Target, a DUF7455 domain-containing protein from unclassified Caudoviricetes: MEPVVAEPEVEATEERPLSNRLNHSDRCDACGAQAFVWATMPNAKEGLRYCSHHFNKYEAKLREYAIDIVDERYKINLKASASSPD

Starting binder, a nanobody, numbered sequentially along its chain: QVQLQESGGGLVQAGGSLRLSCAASGGDISDYTMAWFRQAPGKAREFAAGISPNGRSTDYEDSVKGRFTISRDNAKNTMYLQMNSLKPEDTAVYYCAAFVLPIRASRLREYNMNYWGKGTQVTVSS

The predicted pose of the binder on its target:
């Protein structure tokens, strides 16, 4: 049986469960657009949040530096042109 | 890895100007968010100015706004602080600091910084 019948979870993967901690109120710390990634930093009290653009651009450095990454970019594909503006 | 070295400090009369430099070695700082902090005698170290990687976002402590200008030259791996209209209250050790990730300058905090210079003394006599 699929683990969740009534909930539209992405069932495609071994990564269970998919994170759902961020919402439209979470803003990119570099630019203020909607954030889809949360990075826990070794020397920051609250961590940093990034939009897909800034996370994509700095992903290698963020994965090297952060002690944890919560990546919710899958949410962009759930709505056609969701955050659209770029 | 990255090492930061300040220069340009010294003694200057009130109303004068100084230009501080922060040269980086051991790594490229072009993608780092950079700042100047200062520590006056007997005081906590305080944010003075910050600048984003591309130089487009800057922020200043209120007491230096309009008198200090932060800039950077990524081709030279160097950040600058132009200090004009200096006052005795500006007397402090000035530290160059770097945060390895891009953020708006207004989000910089002392506890975020990954690299620090040794500091350069600025003394403004009345």
């Amino acid at each position: 049986m699929e683990p969740v019948v009534a909930e539209p979870e992405v069932e495609a993967t071994e990564e269970r469960p998919l994170s759902n901690r961020l919402n439209h109120s979470d803003r990119c710390d570099a630019c203020g657009a909607q954030a889809f990634v949360w990075a826990t930093m070794p020397n920051a009290k609250e961590g940093l949040r990034y939009c897909s653009h800034h996370f994509n651009k700095y992903e290698a450095k963020l994965r090297e530096y952060a002690i944890d990454i919560v990546d919710e970019r899958y949410k962009i594909n759930l709505k056609a042109s969701a955050s659209s503006p770029d | 890895q990255v090492q930061l070295q300040e220069s340009g400090g010294g003694l200057v009369q009130a109303g004068g100007s100084l230009r501080l430099s922060c040269a980086a070695s051991g790594g490229d700082i072009s993608d780092y968010t950079m700042a100047w902090f200062r520590q006056a005698p007997g005081k906590a170290r305080e944010f003075a100015a910050g600048i984003s990687p591309n130089g487009r976002s800057t922020d200043y402590e209120d007491s230096v706004k309009g008198r200090f200008t932060i800039s950077r030259d990524n081709a030279k791996n160097t950040m600058y602080l132009q200090m004009n209209s200096l006052k005795p209250e500006d007397t402090a050790v000035y530290y160059c600091a770097a945060f390895v990730l891009p953020i708006r300058a207004s989000r910089l905090r002392e506890y975020n910084m990954n690299y620090w210079g040794k500091g350069t003394q600025v003394t403004v006599s009345s």

The site combines the target's helical Tyr58, Lys61, Leu62 and Tyr65, strand residues Leu48 and Tyr50, and loops bearing Asp29, Met41 and Ala44. The binder reaches it mainly through CDR3, laying Phe99 to Ile103 across a largely hydrophobic patch while its Arg104 and Arg107 meet target Asp29. All structures and outcomes here are computed predictions, and none is measured. Each trial makes a substitution in the template, the best design so far.

Trial 1. The model says N114S leaves the interface about as strong as before. Binder Asn114, in CDR3, only grazes target Tyr65, and serine makes no lasting contact, so there seems little to lose. The template keeps Asn114.

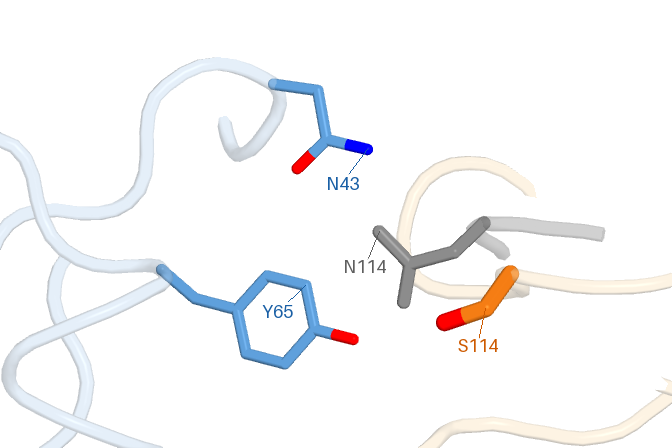
N114S, with the old side chain in gray, the new one in orange, and target Asn43 and Tyr65 in blue. Each close-up shows one of several predicted models, with close polar atoms joined by dashes; a bond that most other predictions lack is treated as absent in the text.

Trial 2. In the prediction, L101F renders the binder far stickier toward the target. Leu101 in CDR3 rests against target Met41, Lys61 and Leu62. Phenylalanine keeps these and adds Leu48 and Tyr65, suggesting that the larger ring fills a hydrophobic hollow more completely. Binder Asn112 also gains a hydrogen bond to the backbone of target Asn43. Phe101 enters the template.

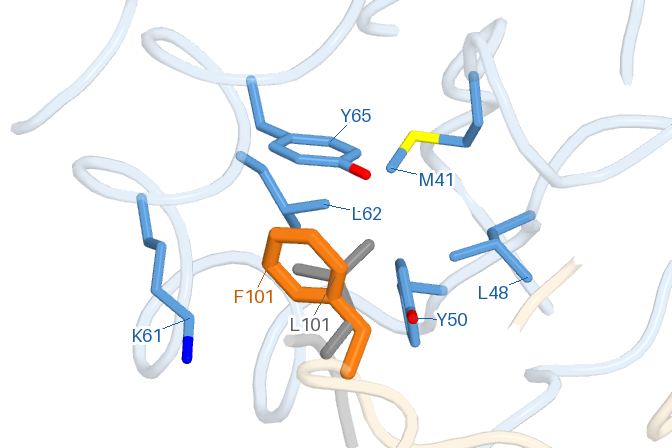
L101F among target Met41, Leu48, Tyr50, Lys61, Leu62 and Tyr65.

Trial 3. My read on F99W: probably a large loss in predicted affinity. Phe99 in CDR3 lies against target Leu48, and with tryptophan the model cannot place the binder reliably. The double ring may be too bulky, though there are no dependable new contacts to check. Phe99 stays.

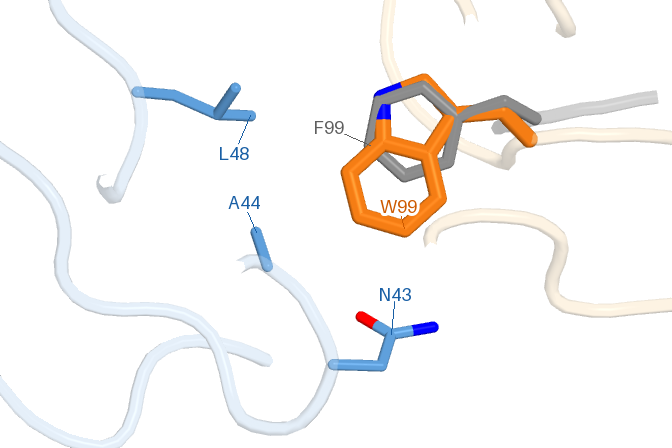
F99W beside target Asn43, Ala44 and Leu48.

Trial 4. Flagging Y32S as probably indistinguishable from the template in modelled binding. Tyr32 in CDR1 just brushes target Lys61, and serine has no stable partner. The ring appears to contribute little, and the template is unchanged.

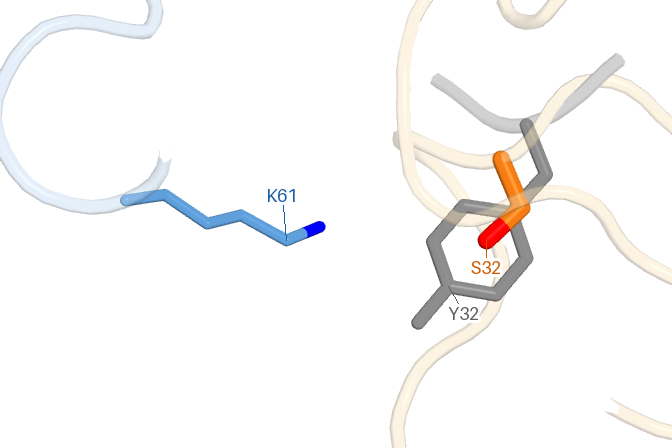
Y32S near target Lys61.

Trial 5. With Y111T in place, the target is predicted to be engaged far worse than by the template. Tyr111 in CDR3 lies along the target loop at Asn43, Ala44 and Lys45. Threonine holds none of these, probably for lack of reach, and binder Asn112 loses its backbone hydrogen bond to target Asn43. Tyr111 stays.

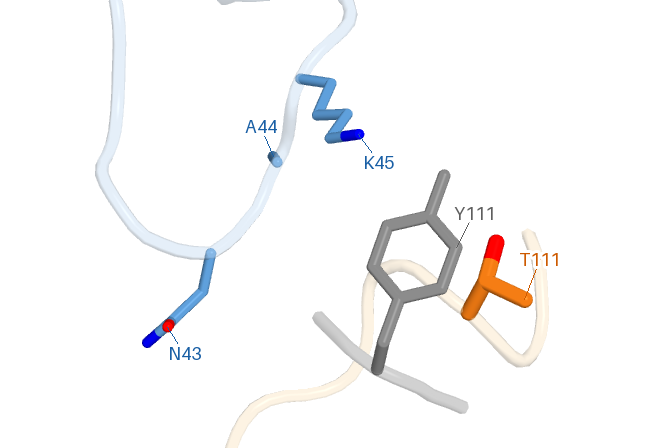
Y111T with target Asn43, Ala44 and Lys45.

Trial 6. The model says P102L greatly weakens the interface. Pro102 in CDR3 nestles against target Ala30, Tyr50 and Tyr58, its backbone hydrogen bonded to Tyr50. Leucine keeps that bond but trades packing on Tyr50 for His54. New contacts form, including a salt bridge from binder Arg107 to target Glu46, but binder Asp31 lets go of target Tyr58. Proline's compact, rigid ring may set the loop's fit, and it stays.

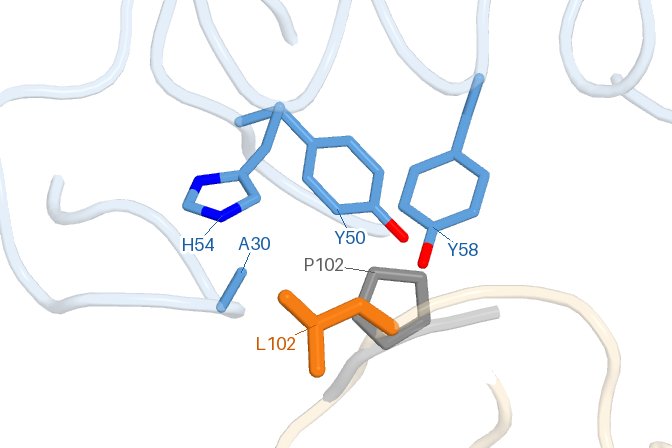
P102L among target Ala30, Tyr50, His54 and Tyr58.

Trial 7. As computed, N112H makes the binder stickier toward the target. Asn112 in CDR3 hydrogen bonds only with target Asn43. Histidine retains the bond made by its own backbone, leans on target Ala44 and hydrogen bonds to Glu46. A ring that both packs and donates a hydrogen bond plausibly suits this loop. Binder Asp31 also gains a backbone hydrogen bond to target Tyr58. His112 joins the template.

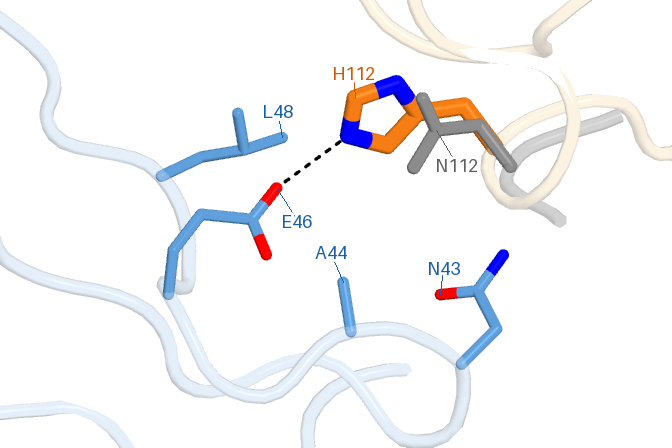
N112H with target Asn43, Ala44, Glu46 and Leu48.

Trial 8. My read on Y32F: probably no real difference in predicted affinity. Either ring at this CDR1 position only skims target Lys61, so the hydroxyl looks dispensable. The template keeps Tyr32.

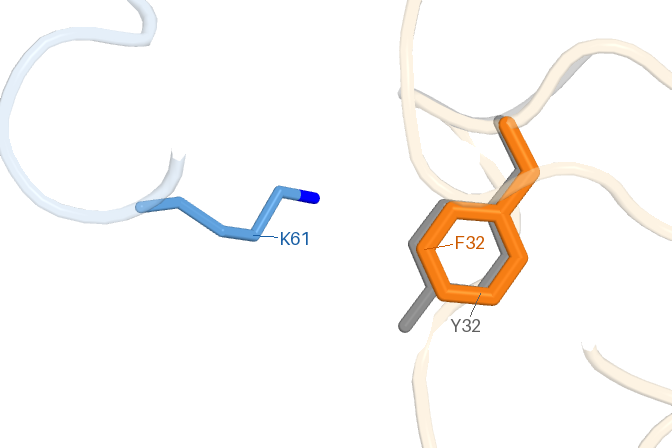
Y32F near target Lys61.

Trial 9. Flagging I103T, expected to bind much more loosely than the template. Ile103 in CDR3 contacts target Leu48, whereas threonine sits against Asp29. The backbone bond from binder Asp31 to target Tyr58 also goes. A smaller, polar side chain probably gives up useful hydrophobic cover. Ile103 stays.

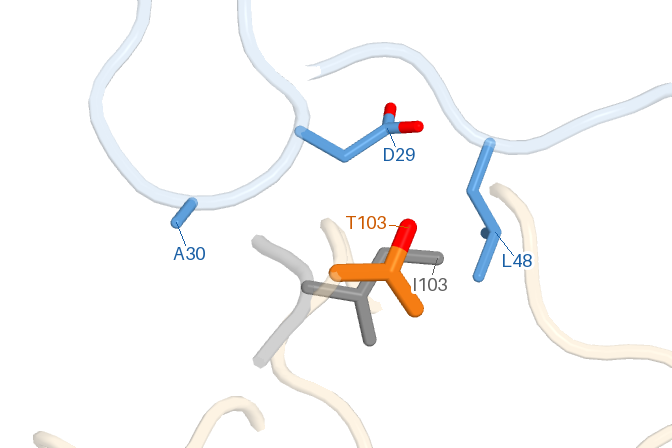
I103T beside target Asp29, Ala30 and Leu48.

Trial 10. With N114R in place, modelled engagement of the target is far worse. In this template, binder Asn114 hydrogen bonds to target Tyr65. Arginine hardly meets that ring, and binder Val100 loses its backbone hydrogen bond to target Lys61. Since serine was tolerated earlier, arginine's bulk or charge may matter more than the missing asparagine. Asn114 stays.

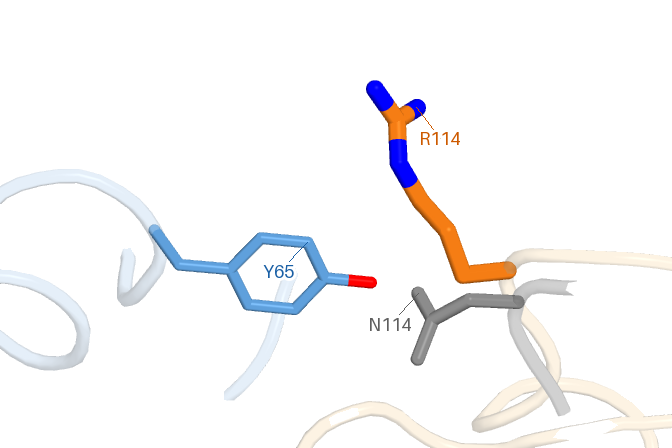
N114R near target Tyr65.

Trial 11. The model says Y111F weakens the interface. Binder Tyr111 now rests on target Ala44 and hydrogen bonds to Glu46 and, through its backbone, to Asn43. Phenylalanine touches Ala44 and Glu46 but makes neither bond. The loss is milder than with threonine, suggesting that ring and hydroxyl both help. The tyrosine is retained.

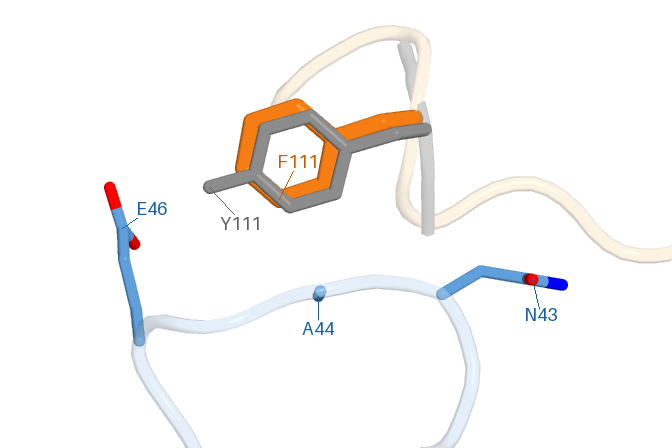
Y111F with target Asn43, Ala44 and Glu46.

Trial 12. In the prediction, I103W renders the binder stickier toward the target. Where binder Ile103 meets only target Leu48, tryptophan also spreads over Asp29, Ala44, Glu46 and Gly47, and hydrogen bonds to the Gly47 backbone. Binder Phe99 and Val100 gain packing too. This apparently outweighs the loss of the bonds from binder Arg104 and Arg107 to target Asp29, and of binder Asp31's backbone bond to target Tyr58. Trp103 enters the template.

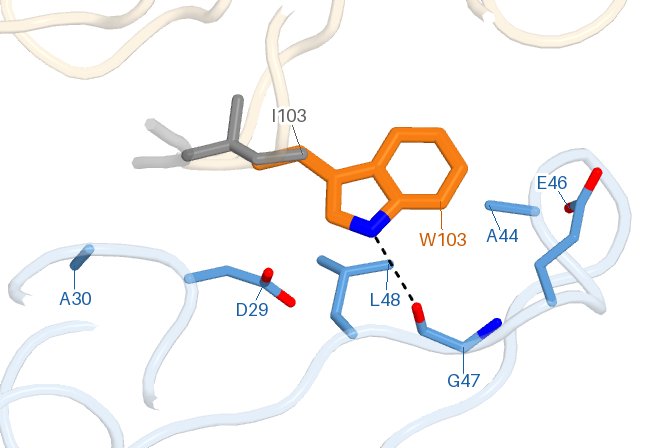
I103W among target Asp29, Ala30, Ala44, Glu46, Gly47 and Leu48.

Trial 13. My read on R104S: probably a large drop in computed affinity. Arg104 in CDR3 now only brushes target Asp29 and Glu46. Serine just grazes Asp29, and binder Phe99 slips off target Met41. These contacts hardly explain so large an effect, though longer-range attraction between arginine and the acidic residues may contribute. Arg104 stays.

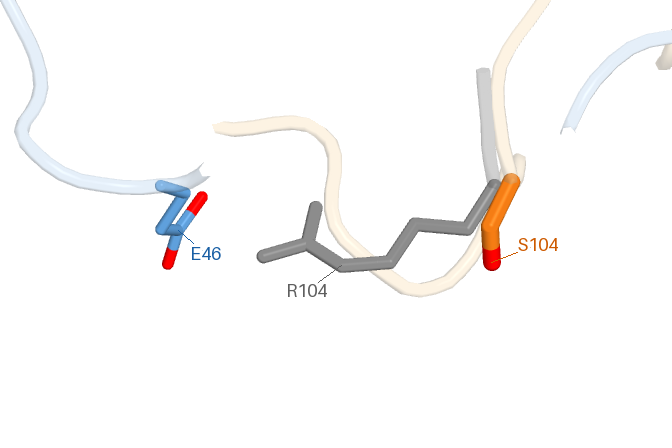
R104S near target Glu46.

Trial 14. Flagging F99Q, predicted to be far looser than the template. Binder Phe99 by now covers target Met41, Ala44 and Leu48, and glutamine yields no trustworthy bound arrangement. A polar amide likely suits this nonpolar surface poorly. Taken with F99W, this suggests that both size and hydrophobicity matter. Phe99 is retained.

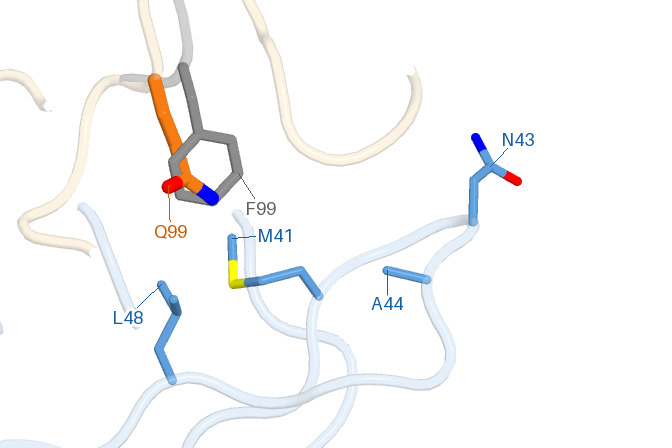
F99Q among target Met41, Asn43, Ala44 and Leu48.

Trial 15. With P102L in place, now alongside His112 and Trp103, the binder is predicted to engage the target far worse. Its Pro102 still sits against target Ala30, Tyr50 and Tyr58, while with leucine the model settles on no convincing placement. This again fits a role in shaping the loop, and proline stays.

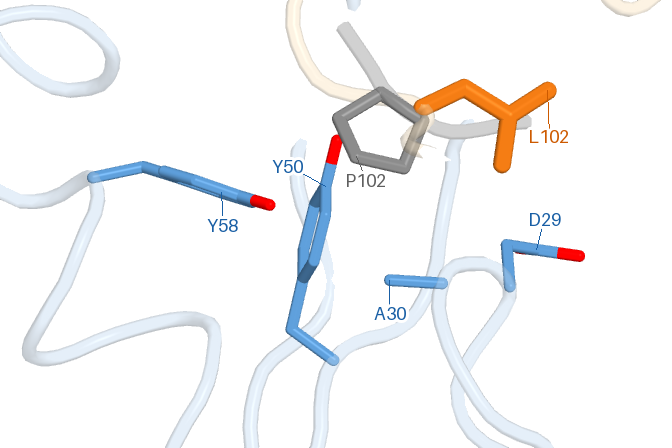
P102L with target Asp29, Ala30, Tyr50 and Tyr58.

Trial 16. The model says Y111I sharply weakens the interface. Binder Tyr111 only skims target Asn43 and Glu46 in this template, and isoleucine packs against Asn43, so the local contacts do not explain the loss. The loop may shift: binder Trp103 and Arg104 gain bonds to target Asp29, but binder Val100 stops packing against target Lys61, and binder Arg107 nears the like charge of target Arg49. Tyr111 stays.

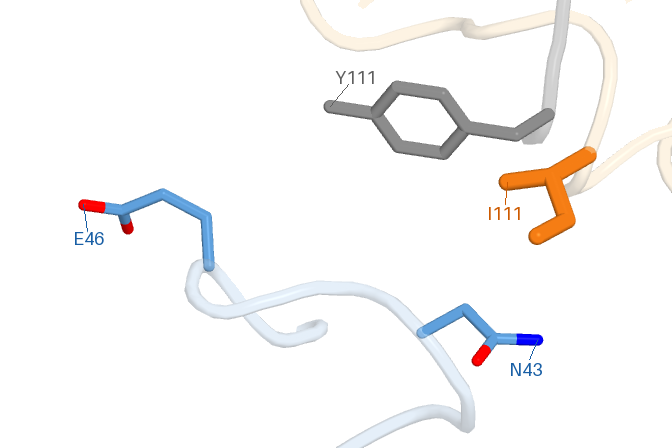
Y111I beside target Asn43 and Glu46.

The best design carries L101F, N112H and I103W. It is predicted to bind far better than the start, with a confidently modelled interface.

Final sequence: QVQLQESGGGLVQAGGSLRLSCAASGGDISDYTMAWFRQAPGKAREFAAGISPNGRSTDYEDSVKGRFTISRDNAKNTMYLQMNSLKPEDTAVYYCAAFVFPWRASRLREYHMNYWGKGTQVTVSS

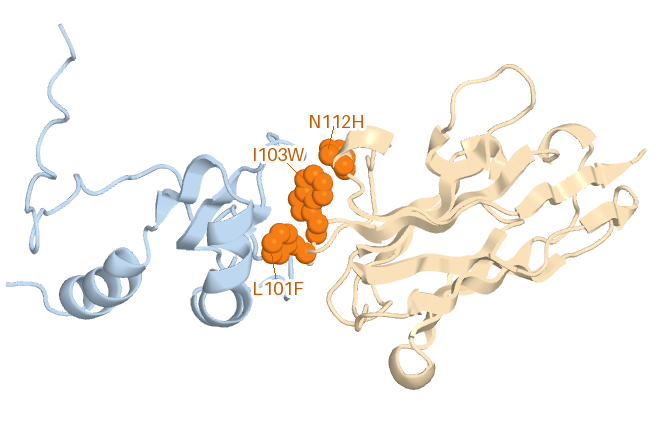
The final complex, with the target in pale blue, the binder in pale orange, and the side chains that differ from the start as orange spheres.

Against this target, the predictions favor an aromatic-rich CDR3, with binder positions 99 to 103 carrying the interface. They favor phenylalanine at 99 over target Met41, Ala44 and Leu48, and another at 101 between target Leu48 and the helical face. Proline suits 102, against target Tyr50 and Tyr58, and tryptophan suits 103, where it offers broad packing and a hydrogen bond to target Gly47. Around this core they favor arginine at 104, tyrosine with its hydroxyl at 111, and histidine at 112 facing target Asn43 and Glu46. Binder Asp31 and Val100 make contacts but are untested, while position 32 tolerates both substitutions tried. The changes to avoid, by these predictions, are a bulkier or polar residue at 99, leucine at 102, small polar residues at 103 or 104, loss of the ring at 111, and arginine at 114.